Interviewer: What is the target, and where does the binder meet it?

Designer: It is a tail protein from an unclassified Dolichocephalovirinae virus, possibly just one domain of it. The site is an exposed strand edge near its C-terminus, with hydrophobic side chains alongside. Every structure and binding effect discussed here is computed, not measured.

Interviewer: The target sequence is MASVIYDSFMQDLATAGLNMDTDTFKVALVTSAYVADKGLHDRFNDITGEVVGTGYTQSGQVSDGTLTLDTALHRLDITFGNVTWAGSTLTARGCVIYKVGATPALSPLVAYVDFGQNVSSTSAAFAVTFSSALRLQN

The starting design, a 70-residue minibinder, is QNEELPPVVPAVARADGDTVTLSVNGDTRTMSRREAREFLAYLRRLKAEGDPEYAADIEAMIRVLEAVLQ

Co-folded model of the target and the binder:
């Protein structure tokens, strides 16, 4: 499985469908049943295999974006907030970052990030920490 | 260059009586609650030093240890 930036993210940025600074974003966990299709998946209603488990918040947790423009490197960094589920019993293969819209069908996708393995918790804290930004390099 | 994906570090921690279990990147360690609090203090010191290579691992461990040592 591979991590992807969804093709629609580019169009949604270009058409003001996303404001990475002010919109509300969430990180949702998915099992290995989800197979990301960067070309065809564009909204949260396309996500199958979202995690079901004790302590997991349905549709994920808020993870707001922070923008840093580096004019020396000619790069925009979009940093997402880290998320934690306390007391969870679940197994996840990866996570999906998306904008919270009025419904799942109105919630644009940003990226699927694969963990590289199934990760499980049993009555445990489960955290997803972003090690770097989503970067737009000019 | 192009878009670059934000990589992630998933981490899991559980406290069961005096036993704390911490898993990061497939590595699991078990310690007492006292040892976990000492390790958490050490991790906070490492975070303050700003090591970029392991920053996400350190942050992930801090977050899950804080959640279970309350």
């Amino acid at each position: 499985m591979a991590s992807v930036i969804y093709d629609s993210f580019m169009q949604d940025l270009a058409t003001a469908g996303l404001n990475m600074d002010t919109d509300t974003f969430k990180v949702a966990l998915v099992t290995s049943a989800y197979v990301a299709d960067k070309g065809l998946h564009d909204r949260f209603n396309d996500i199958t295999g979202e995690v079901v488990g004790t302590g997991y918040t349905q549709s994920g947790q808020v993870s707001d974006g922070t923008l840093t423009l580096d004019t020396a490197l000619h790069r925009l960094d979009i940093t997402f907030g880290n998320v934690t589920w306390a007391g969870s019993t679940l197994t996840a293969r990866g996570c999906v970052i998306y904008k919270v819209g009025a419904t799942p069908a109105l919630s644009p996708l940003v990226a699927y990030v694969d963990f590289g393995q199934n990760v499980s918790s049993t009555s445990a804290a489960f955290a997803v920490t972003f090690s770097s930004a989503l970067r737009l390099q000019n | 260059q192009n878009e670059e994906l934000p990589p992630v570090v998933p981490a899991v921690a559980r406290a069961d009586g005096d036993t704390v279990t911490l898993s990061v990147n497939g590595d699991t360690r078990t310690m007492s609650r006292r040892e976990a609090r000492e390790f958490l203090a050490y991790l906070r010191r490492l975070k303050a030093e700003g090591d970029p290579e392991y920053a996400a691992d350190i942050e992930a461990m801090i977050r899950v240890l804080e959640a279970v040592l309350q």

How do they fit together?

Designer: The binder's second strand pairs with the target's backbone from A125 to S131, laying V8, P10 and V12 against a surface that includes target F115, F126 and F130. Its short first strand pairs at target R135, and its second helix covers target A127 and T129. Each trial is compared with the incumbent, the best design so far.

Interviewer: Trial 1 changes E to N at position 3, E to K at 59 and A to M at 60. What happens?

Designer: The set is disfavored by the calculation. In the first strand, N3 keeps target I5 but loses L136. In the second helix, K59 leaves target T129, while M60 settles against it. Binder R14 and R63 also lose hydrogen bonds, so the cost has several possible sources.

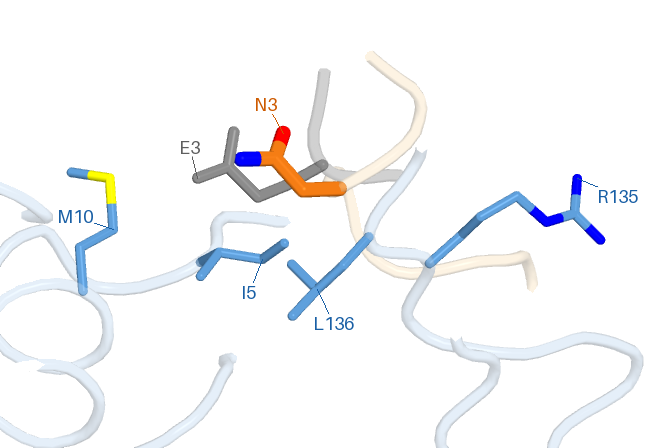
E to N at binder position 3 near target I5, M10, R135 and L136, with the old side chain gray, the new one orange and target residues blue. Each close-up shows one of several predicted models, with close polar atoms joined by dashes; the description keeps to bonds found in a majority of the models.

Interviewer: And trial 2, A to M at position 60 alone?

Designer: It is far inferior by the score, with no reliable bound arrangement. A60 only grazes target A127 and T129, and methionine may crowd the space between helix and sheet. The contacts don't explain why it does less harm in trial 1.

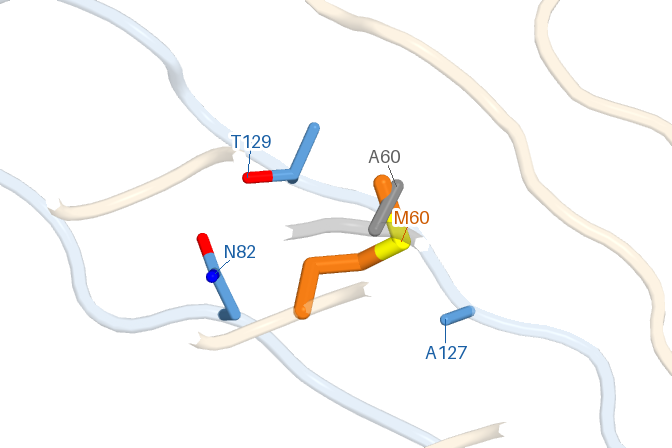
A to M at position 60, with target N82, A127 and T129.

Interviewer: Trial 3 is P to V at position 10.

Designer: That is predicted to stabilize the complex, and it becomes the incumbent. Valine meets the same target F115, V119 and F126 as proline, while binder N25 gains a hydrogen bond to target Q117. Branching at the beta carbon suits an extended backbone, so valine probably makes a more regular pairing strand.

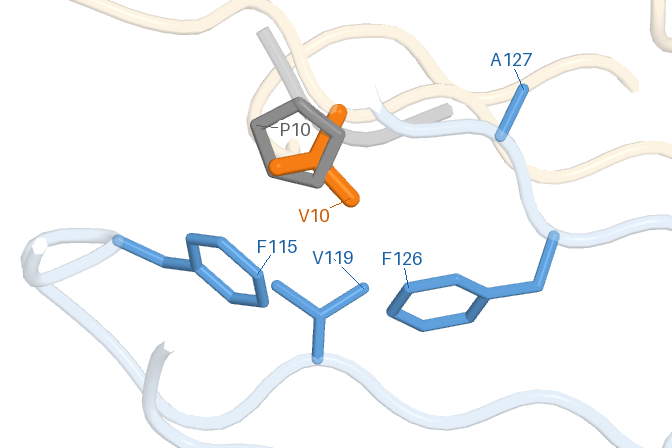
P to V at position 10, with target F115, V119, F126 and A127.

Interviewer: What about trial 4, with E to R at position 4, L to A at 5, P to I at 7 and R to L at 14?

Designer: These are strongly disfavored by the calculation, which finds no dependable placement. Arginine replaces E4's salt bridge to target R135 with a like charge, alanine shrinks the loop side chain beside target I5, and leucine cannot make R14's side-chain hydrogen bond to T122. None can be singled out.

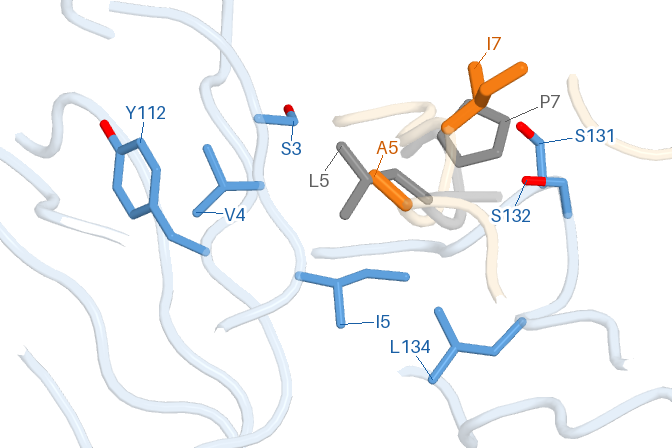
L to A at position 5 and P to I at 7, with target S3, V4, I5, S131 and S132.

Interviewer: Trial 5 takes L to D at position 5, P to D at 6 and R to W at 14.

Designer: Together they are predicted to destabilize the complex. In the loop between the strands, D5 only brushes target S3, and D6 gives up proline's contact with F130 and L134, a greasy patch that probably suits a carboxylate poorly. W14 loses the bond to target T122, and binder N2 no longer pairs with Q137.

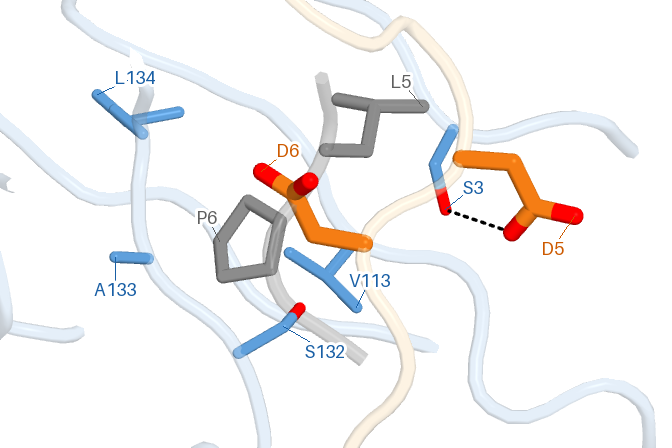
L to D at position 5 and P to D at 6, with target S3, V113 and L134 and the old binder overlaid on the new pose.

Interviewer: How does trial 6 fare, with N to H at position 2, P to R at 7 and V to I at 10?

Designer: It is superior by the score, and all three carry forward. H2 keeps the pairing with target Q137. R7 keeps S131 and adds a hydrogen bond to S132, plausibly helped by the backbone NH that proline lacks. The longer I10 retains valine's partners and also reaches target V128. The credit belongs to the set.

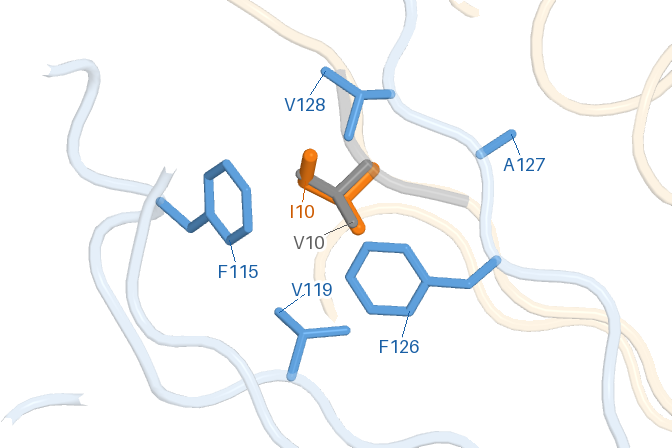
V to I at position 10, with target F115, V119, F126 and V128.

Interviewer: Trial 7 has L to I at position 5, P to V at 6, I to F at 10 and A to G at 13.

Designer: The score is essentially unchanged, so the incumbent stays. V6 adds target V113, and I5 trades target V4 and I5 for a hydrogen bond to S132. F10 exchanges target F126 and V128 for Q117, and G13 still pairs with A125. The first strand loses some contacts, so gains and losses may cancel.

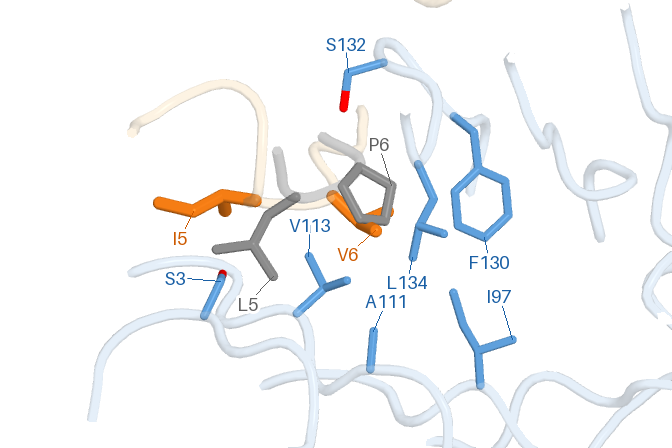
P to V at position 6 and L to I at 5, with target S3, V113, F130, S132 and L134.

Interviewer: In trial 8, I goes to L at position 10, A to K at 13, A to E at 56 and E to L at 59.

Designer: The result is far inferior by the score, and no trustworthy complex emerges. Leucine removes the beta branching at 10, larger charged residues replace alanines beside target A125 and S131, and the helix residue over T129 turns hydrophobic. Crowding is possible, but there are no new contacts to check.

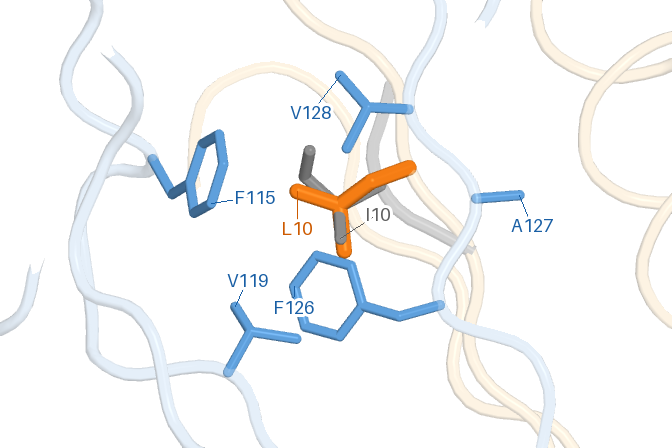
I to L at position 10, with target F115, V119, F126 and V128.

Interviewer: Trial 9 is L to F at position 5, P to A at 6 and V to I at 68.

Designer: The calculation disfavors it. F5 leaves the target's N-terminus for a hydrophobic pocket including F80, I97 and L134, while A6 makes only glancing contact and binder E4 loses its salt bridge. I68, like valine, hardly reaches target A125. Filling the pocket from position 5 may distort the loop.

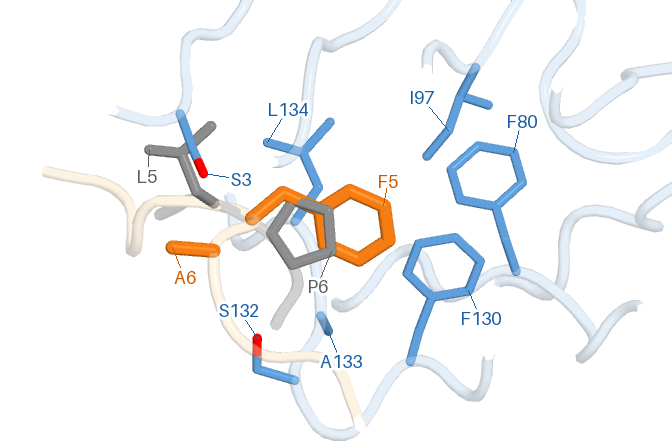
L to F at position 5 and P to A at 6, with target F80, I97, F130 and L134.

Interviewer: And trial 10, with E to L at position 4, L to W at 5, A to F at 11 and A to D at 60?

Designer: That is predicted to destabilize the complex greatly. L4 loses all steady contact with target R135, W5 retains only target I5, and H2's pairing disappears. F11 still pairs with target A127 and D60 bonds to N82, but these apparently cannot offset a loosened first strand.

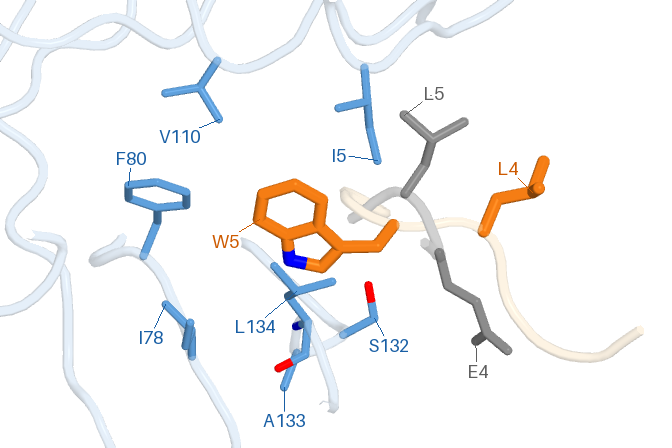
L to W at position 5 and E to L at 4, with target I5, F80 and L134.

Interviewer: Trial 11 changes E to L at position 3, P to N at 6, E to D at 59 and A to E at 67.

Designer: It comes out inferior by the score. L3 adds target F9, and E67 reaches A86 and A125. However, N6 puts a polar amide against target F130 and L134, and the shorter D59 only skims T129. Either might outweigh the added contacts.

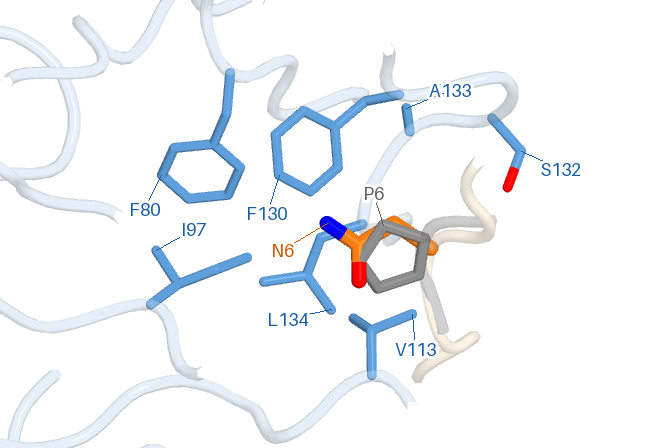
P to N at position 6, with target F130, A133 and L134.

Interviewer: What of trial 12, with Q to W at position 1, H to Y at 2, R to V at 7 and V to R at 8?

Designer: It is heavily disfavored by the calculation. W1 adds target L136, and Y2 and V7 preserve backbone pairing. R8 bonds to the backbone of target D114 and F115 but loses V128. I suspect the cost is a charge among V113, F115 and F130, though that substitution isn't isolated.

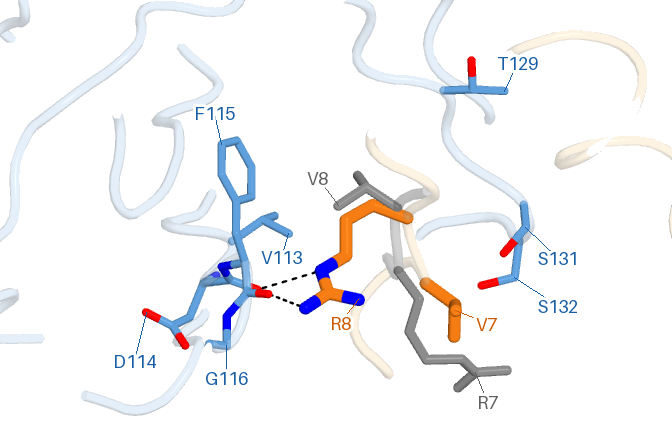
V to R at position 8 and R to V at 7, with target V113, D114, F115, S131 and S132.

Interviewer: Trial 13 takes E to V at position 3, R to F at 7, R to D at 14 and R to E at 63.

Designer: A large destabilization of the complex is predicted. V3 loses target M10, and F7 keeps its pairing but no longer rests on S132. D14 drops the bond to target T122, and E63 swaps bonds to N82 and T84 for one to T129. The acids probably lack arginine's reach, and they cannot donate to backbone carbonyls.

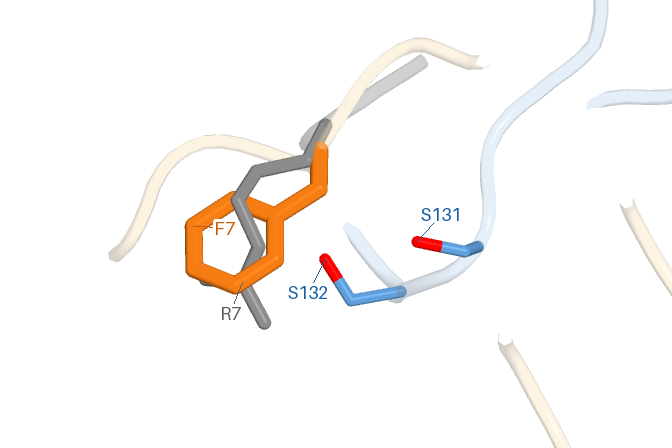
R to F at position 7, with target S131 and S132.

Interviewer: Trial 14 has H to N at position 2, P to W at 6, R to M at 7 and A to Y at 13.

Designer: This is far inferior by the score and yields no credible bound model. Tryptophan may be too bulky for proline's place against target F130 and L134, as may tyrosine beside A125. Without a structure, both remain guesses.

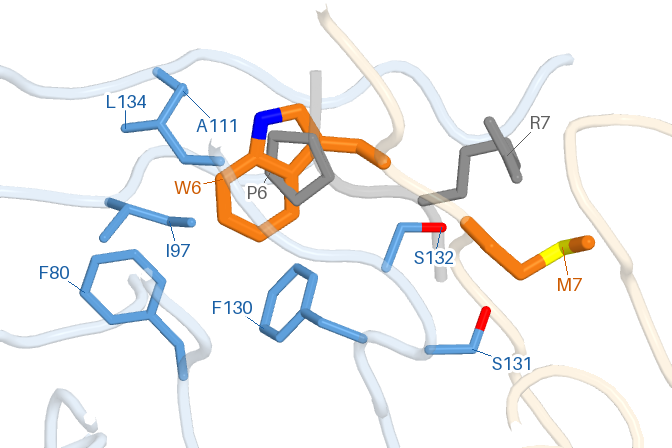
P to W at position 6 and R to M at 7, with target F130, S131, S132 and L134.

Interviewer: In trial 15, E goes to L at position 3, L to S at 5, L to R at 46 and A to P at 67.

Designer: The calculation favors this set, making it the incumbent. L3 meets the same target I5, M10 and L136 as glutamate, probably a better match for those nonpolar residues, although it also appears in trial 11's losing set. S5 makes only light contact, R46 in the first helix stays off the target, and P67 just grazes A125. Binder E4 loses its salt bridge, so that bridge seems dispensable.

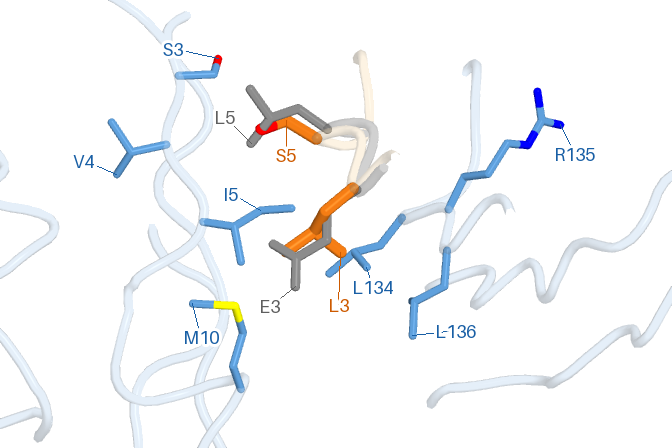
E to L at position 3 and L to S at 5, with target S3, I5, M10 and L136.

Interviewer: Trial 16 is A to H at position 56.

Designer: It is about level by the score, and alanine stays. From the second helix, histidine keeps target S131 and bonds to the backbone of F130, while binder V8 loses T129. An extra hydrogen bond need not bring a predicted gain.

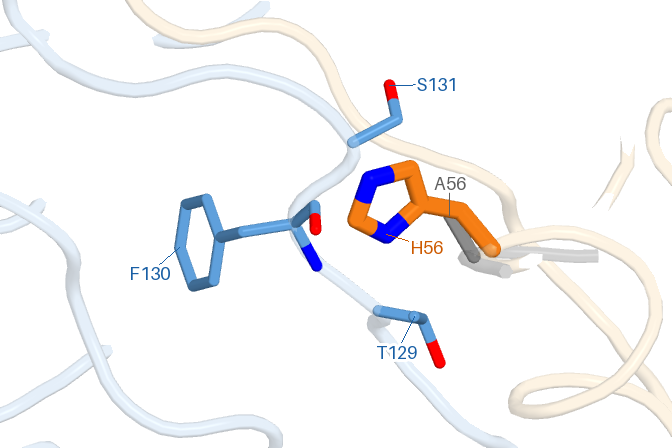
A to H at position 56, with target T129, F130 and S131.

Interviewer: Which design is best overall?

Designer: The one from trial 15, which also carries trial 6's substitutions. It is far superior to the start by the score, with a confidently predicted interface.

Its sequence is QHLESPRVVIAVARADGDTVTLSVNGDTRTMSRREAREFLAYLRRRKAEGDPEYAADIEAMIRVLEPVLQ

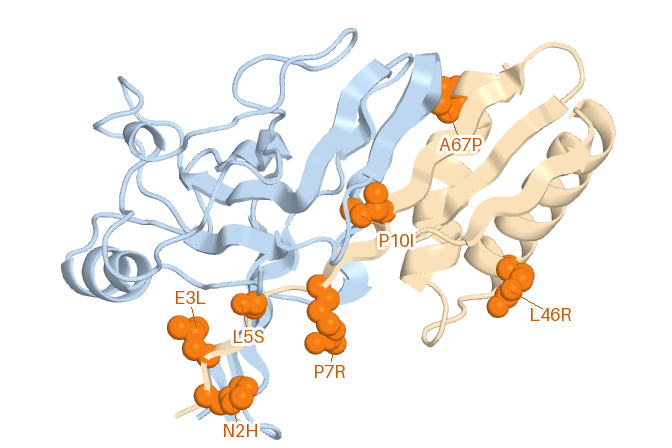
The final complex, with the target pale blue, the binder pale orange and side chains that differ from the start as orange spheres.

Interviewer: So what does this target want from a binder?

Designer: The predictions favor continuous backbone pairing, with binder positions 2 and 4 on target Q137 and R135, and 7, 9, 11 and 13 running from S132 to A125. They favor nonpolar side chains on the hydrophobic surface: leucine at 3, compact proline or valine at 6, valine at 8 and 12, and beta-branched valine or isoleucine at 10. The best design also has arginines at 7, 14 and 63, a small residue at 5 and alanine at 60.

They disfavor methionine at 60. Polar or charged residues at 6 and 8, large aromatics at 5 and 6, and acids at 14 and 63 also look worth avoiding, though that evidence comes only from combined substitutions.